The starting design was an 89-residue helical minibinder that lay across strands, loops and one helix of its target, a bacterial thiamine-binding protein of the MTH1187 family. All structures and outcomes described here were computed, and none was checked by experiment.

Target sequence: MKAVAEIQIIPIGSGTSVRPWVRRAQAIIAASDLVVQEHSFGTNVEGELETVFRVLREIHETLHAEGVVRLSSAIKIGTRTDKSPDLASKLRE

Starting design: MSPALEREFLRRLAEIRADFAGSNFNDDDVEEFAARILVLAEMGSGDGAADNIKQSDFTAYIRSFGKDILKLSAEELADVVWRFVRANQ

Predicted starting complex, target first:
Amino acid sequence: MKAVAEIQIIPIGSGTSVRPWVRRAQAIIAASDLVVQEHSFGTNVEGELETVFRVLREIHETLHAEGVVRLSSAIKIGTRTDKSPDLASKLRE
Amino acid sequence: MSPALEREFLRRLAEIRADFAGSNFNDDDVEEFAARILVLAEMGSGDGAADNIKQSDFTAYIRSFGKDILKLSAEELADVVWRFVRANQ
Repeated sequence: MKAVAEIQIIPIGSGTSVRPWVRRAQAIIAASDLVVQEHSFGTNVEGELETVFRVLREIHETLHAEGVVRLSSAIKIGTRTDKSPDLASKLRE
Repeated sequence: MSPALEREFLRRLAEIRADFAGSNFNDDDVEEFAARILVLAEMGSGDGAADNIKQSDFTAYIRSFGKDILKLSAEELADVVWRFVRANQ
């Protein structure tokens, strides 16, 4: 099942800058098979629904293992069965 | 920040405020609220203007407004945020 999602990562108790933690999460997403579009306020992804959830789990597990104390994520997910998501239409071109 | 990016920033501030509507706004809530806003400010400021802000300092600043901060308009909340960022560059 194909999904489109926006992922925001909110490290809490990170000291000075959140940017290194956000970039760490972006690297995990980029290493996946998902189609990725980064923007100023989050990361858009397209791919298998199972892959989206696996990547989200990996982000939380990895960042906590690397020392983040508290991590919140804000995720918006859409799926549909009547046609491919919008990123797939760009890929056909 | 461009005008289009500022509009998106305001929309996302309004979403964060709405997520905490009806909350007790306890210490954990204040910390998350402040963190969500700080992430937007840091990542939306492509020049790194907010990158040197200590998260604990920003959280304390947000806490000083009490629960009344949830009553601010998105524009007022953005002003509160950018005043802190400019003072702490």

Target residues are labelled as such throughout, and all others belong to the binder. Helix 1 surrounded target F41 with L5, E8, F9 and R12, and formed salt bridges with target E6 and K76. Helix 2 ran along the site, presenting D28, E31 and E32 to target R70, and A35, R36 and V39 to a hydrophobic patch formed by target I10, I12 and V18. Farther along, E42 and the loop residue D51 met target R19, while Q55 in helix 3 held the backbone of the target loop that follows P11.

The first variant, L5->N, changed a helix 1 leucine that rested against target S40 and F41. It ranked about level with the starting design, which remained the current lead. The asparagine stayed against target F41 and formed a hydrogen bond with target S40, so a polar contact apparently could substitute for a greasy one here.

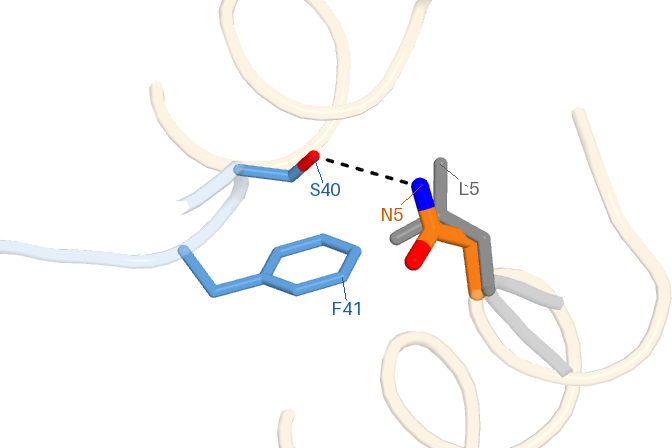
L5->N beside target S40 and F41, with the old side chain in gray, the new one in orange and target residues in blue. Only one of the repeated predictions is pictured each time, with dashes for its possible hydrogen bonds; some don't hold up in repeat predictions, and the text doesn't count them.

Q55->V replaced the glutamine that hydrogen-bonded to the backbone of target P11, G13, S14 and G15 and lay against target I12. This variant was a poorer predicted binder. Valine only grazed the loop, and E31 and M43 lost contact with target I12 and R19, respectively. A short, nonpolar side chain probably could not replace the amide that had reached the loop's exposed backbone.

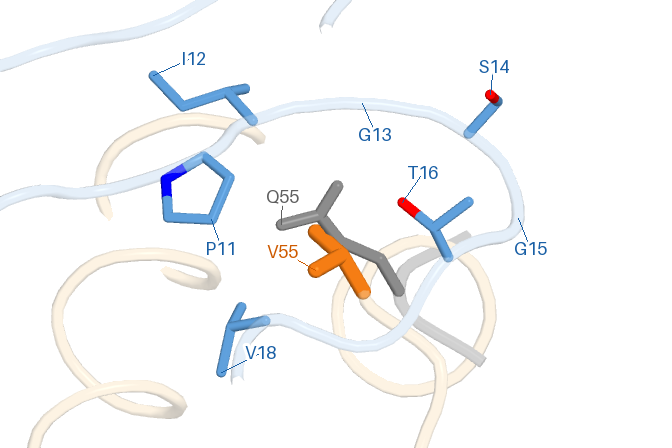
Q55->V at the target segment from P11 to T16, with target V18.

E31->D shortened a helix 2 glutamate that touched target I12 and formed a salt bridge with target R70. Predicted binding was essentially unchanged, and the mutation was not kept. Aspartate hardly reached either residue, suggesting that this bridge was dispensable while D28 and E32 also served target R70.

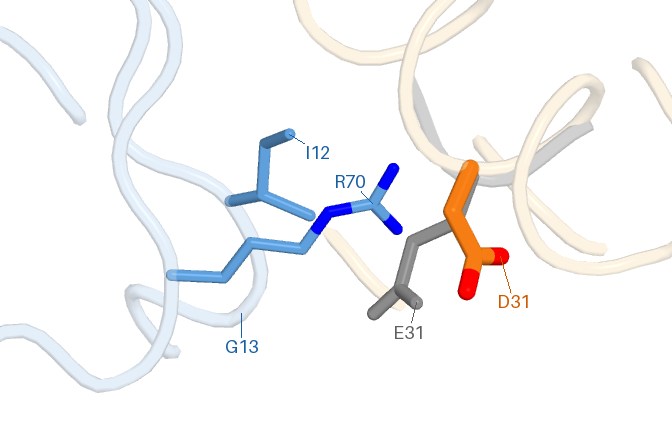
E31->D near target I12, G13 and R70.

E31->R gave the same glutamate, the neighbor of target I12 and R70, a positive charge. By the model, this variant was far less likely to bind. The arginine made only marginal contact with target R70. Because aspartate had given up the salt bridge harmlessly, the likelier cause was the placement of a long, positive side chain near a target arginine.

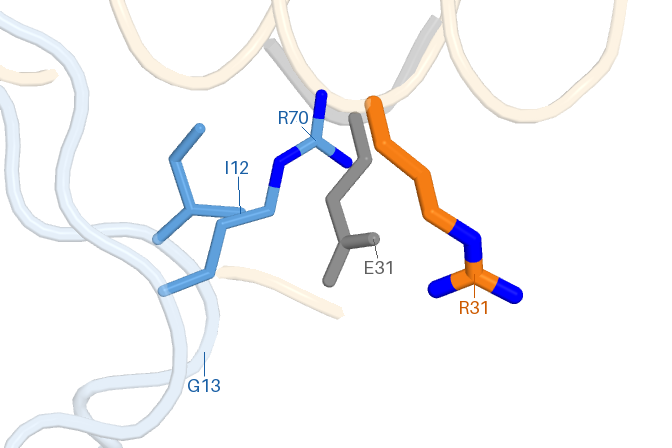
E31->R near target I12, G13 and R70.

R12->A truncated the helix 1 arginine that paired with target E6 and lay against target F41. The mutation was predicted to destabilize the complex severely. Alanine had no consistent contact with the target. Both the charge pair and the packing were gone, and this variant alone could not show which mattered more.

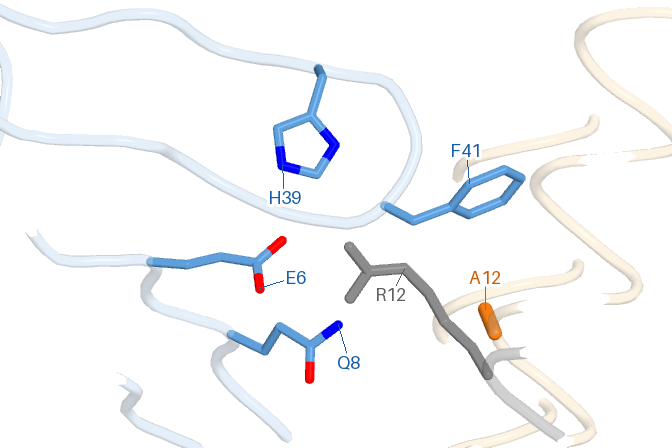
R12->A with target E6, Q8, H39 and F41.

L40->I exchanged a helix 2 leucine touching target F41 for its branched isomer. The ranking hardly moved, and the starting design remained the current lead. Isoleucine kept the contact with the ring, which apparently accepted either shape of aliphatic side chain.

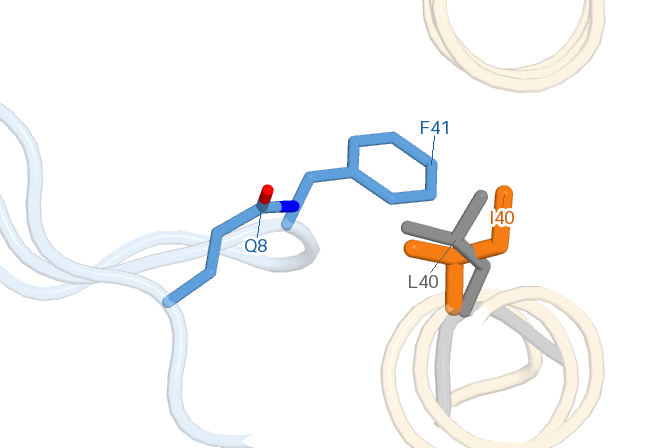
L40->I beside target Q8 and F41.

E42->Y replaced a helix 2 glutamate that lay against target S17 and V18 and formed hydrogen bonds with target S17, V18 and R19. The variant was a better predicted binder and became the current lead. Tyrosine gave up those bonds and settled against target V18, R19 and V22. L38 gained contact with target V18, and M43 moved from target R19 to target F41 and G42, while L5 lost target F41 and E31 lost target I12. The valines and the aliphatic stem of the arginine probably offered a surface better suited to an aromatic ring than to a carboxylate.

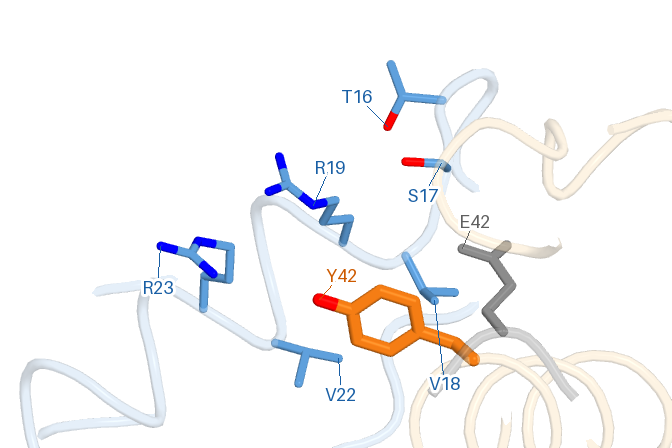
E42->Y with target T16, S17, V18, R19, V22 and R23.

On this tyrosine-bearing lead, R12->M put a long, uncharged side chain in place of the arginine that contacted target E6 and F41. The variant ranked far lower. Methionine preserved the contact with target F41 but could not form the salt bridge. Taken with the alanine result, this pointed to the pairing with target E6 as the arginine's main contribution.

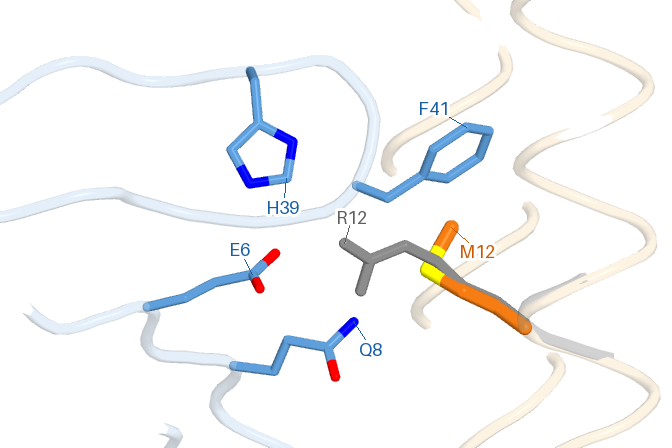
R12->M with target E6, Q8, H39 and F41.

Y42->W enlarged the aromatic residue that covered target V18, R19 and V22. It was predicted to weaken binding, so tyrosine stayed. Tryptophan touched the same residues, leaving the decline unexplained by the contacts. The larger ring may have fitted the surface less well.

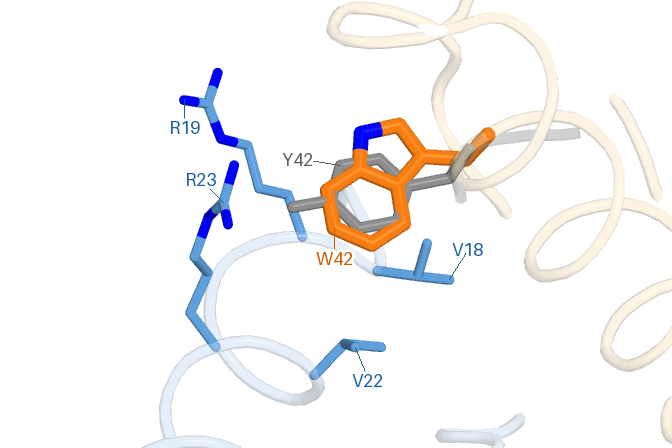
Y42->W against target V18, R19, V22 and R23.

G44->S added a side chain at the end of helix 2, where glycine formed a main-chain hydrogen bond with the backbone of target S40. The mutation was predicted to stabilize the complex and joined Y42 in the current lead. Serine kept the bond and added contact with target F41. L5 also regained that ring, although M43 left it. The small side chain may have filled space beside the ring while making the backbone less flexible.

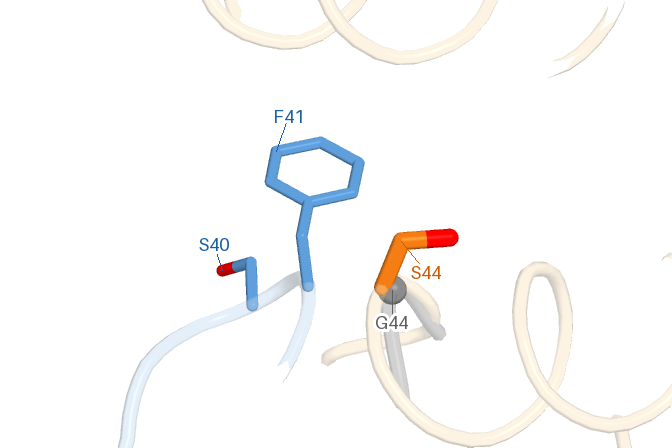
G44->S beside target S40 and F41.

I53->V trimmed a loop isoleucine that only brushed target T16, S17 and V18. The variant ranked alongside the current lead and was not adopted. Valine made the same faint contacts, consistent with a peripheral position where one methyl group mattered little.

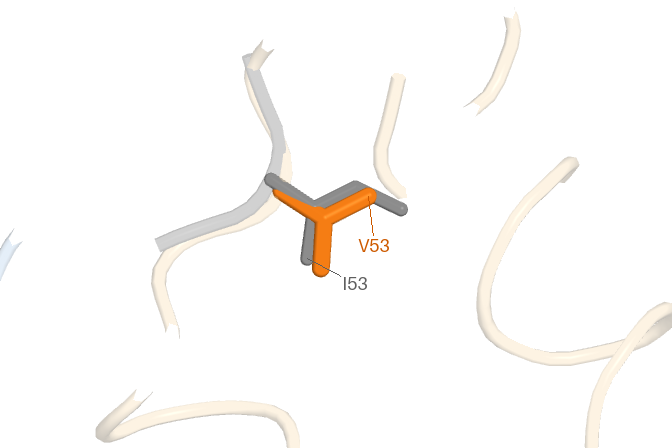
I53->V, with no target residue close enough to be drawn.

R36->F substituted an aromatic ring for the helix 2 arginine lying against target I10. The variant was about as likely to bind, by the model, and arginine was retained. Phenylalanine touched target I10 and also reached target S72. The position seemed to supply packing, which either the arginine's stem or a ring could provide.

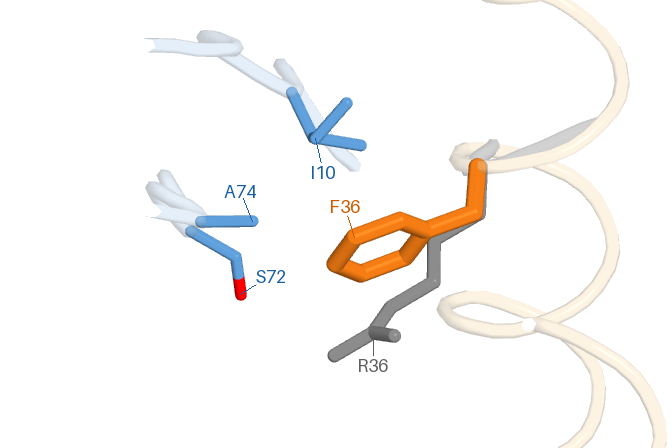
R36->F with target I10, S72 and A74.

S56->A removed the hydroxyl from a helix 3 serine whose main chain hydrogen-bonded to the backbone of target S14. Predicted binding stayed much the same, and the lead was unchanged. Alanine only skimmed target S14, so neither the hydroxyl nor a persistent bond at this position appeared essential.

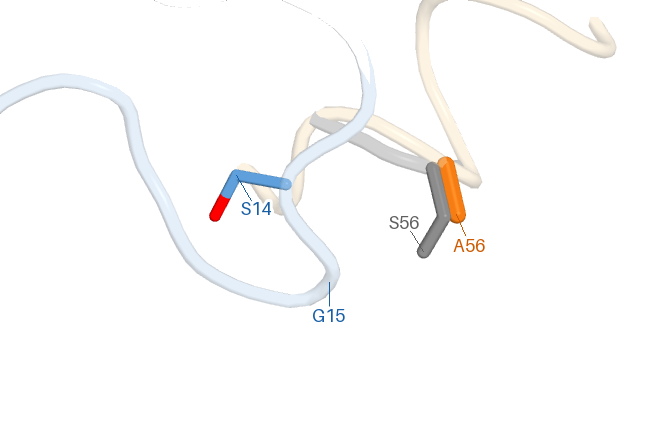
S56->A next to target S14 and G15.

D51->I replaced the loop aspartate that lay against target R19, formed a salt bridge with it and made a backbone hydrogen bond with target S17. This variant ranked lower. Isoleucine kept the packing and the hydrogen bond but lost the charge pair. Elsewhere, R36 gained a hydrogen bond to target S72 and Q55 lost its bond to target G13. The missing negative charge beside target R19 was the most plausible cause.

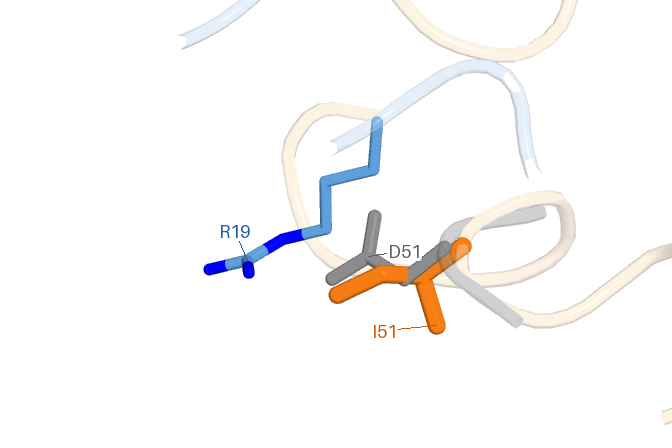
D51->I beside target R19.

S56->P introduced a proline at the serine bonded to the backbone of target S14. It was predicted to weaken binding sharply. Proline made no lasting target contact, and the distant D28 and E32 lost a hydrogen bond and a salt bridge, respectively, with target R70. Since alanine had been tolerated, losing the local bond was probably not the whole reason. The rigid ring may have distorted helix 3 and shifted how the binder sat.

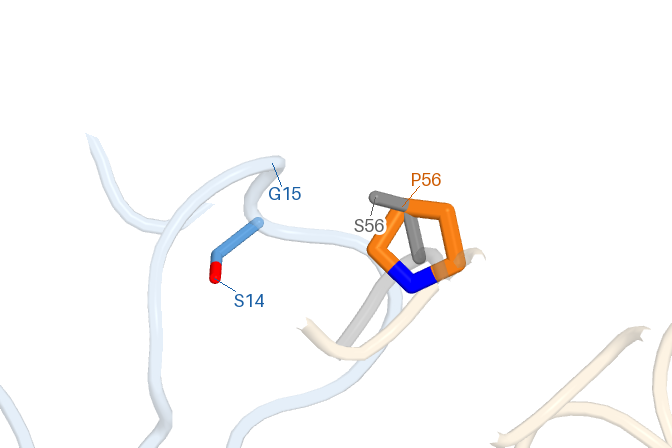
S56->P next to target S14 and G15.

A74->P altered a binder alanine in helix 5 that had no regular contact with the target. The variant ranked about the same and was not carried forward. Proline likewise stayed clear of the target, although D28 lost its salt bridge to target R70 and Q55 traded a hydrogen bond with target S14 for packing. Distance from the interface may explain why this proline was tolerated.

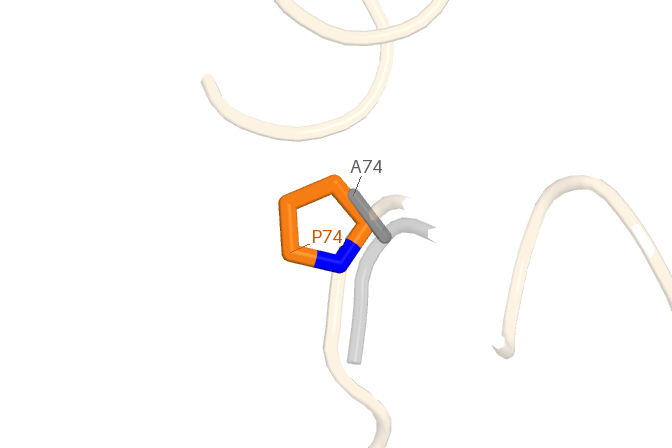
Binder A74->P, with no target residue near enough to be shown.

D28->P changed the helix 2 aspartate that engaged target R70 through a salt bridge and a backbone hydrogen bond. It was neither a better nor a poorer predicted binder, and the current lead stood. Proline kept the hydrogen bond but not the bridge. E32 lost its bond to target S72, and Q55 shifted from target I12 and G13 toward target S14 and V18. Proline is often accommodated at the start of a helix, and the remaining glutamates probably sufficed for target R70.

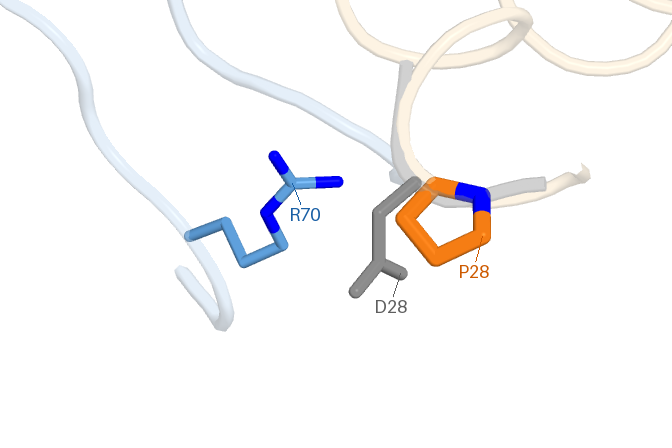
D28->P beside target R70.

The best design overall carried E42->Y + G44->S. It ranked far higher than the starting design, and its interface was predicted with confidence.

Final design: MSPALEREFLRRLAEIRADFAGSNFNDDDVEEFAARILVLAYMSSGDGAADNIKQSDFTAYIRSFGKDILKLSAEELADVVWRFVRANQ

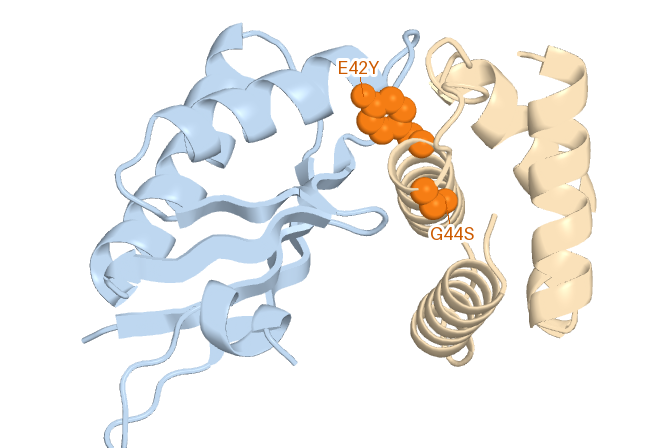
The final complex, with the target in pale blue, the binder in pale orange and the side chains that differ from the start as orange spheres.

Overall, the predictions favored a binder that covered this target's hydrophobic patches and matched the charges around them. Tyrosine at position 42 suited target V18, R19 and V22 better than glutamate or tryptophan, and serine at position 44 suited the edge of target F41 better than glycine. The nearby nonpolar contacts of F9, A35, L38 and V39 were present in the final design but were never varied. Among polar residues, the predictions favored arginine at position 12 for target E6, aspartate at position 51 for target R19, and glutamine at position 55 for the backbone of the target loop. Target R70 was paired with an acidic cluster at positions 28, 31 and 32, in which the salt bridge from either 28 or 31 could be spared. Positions 5, 36, 40 and 53 tolerated the substitutions tried. The changes to avoid, by the model, were above all an uncharged residue at position 12, arginine at 31 and proline at 56, followed by aliphatic side chains in place of the polar ones at 51 and 55.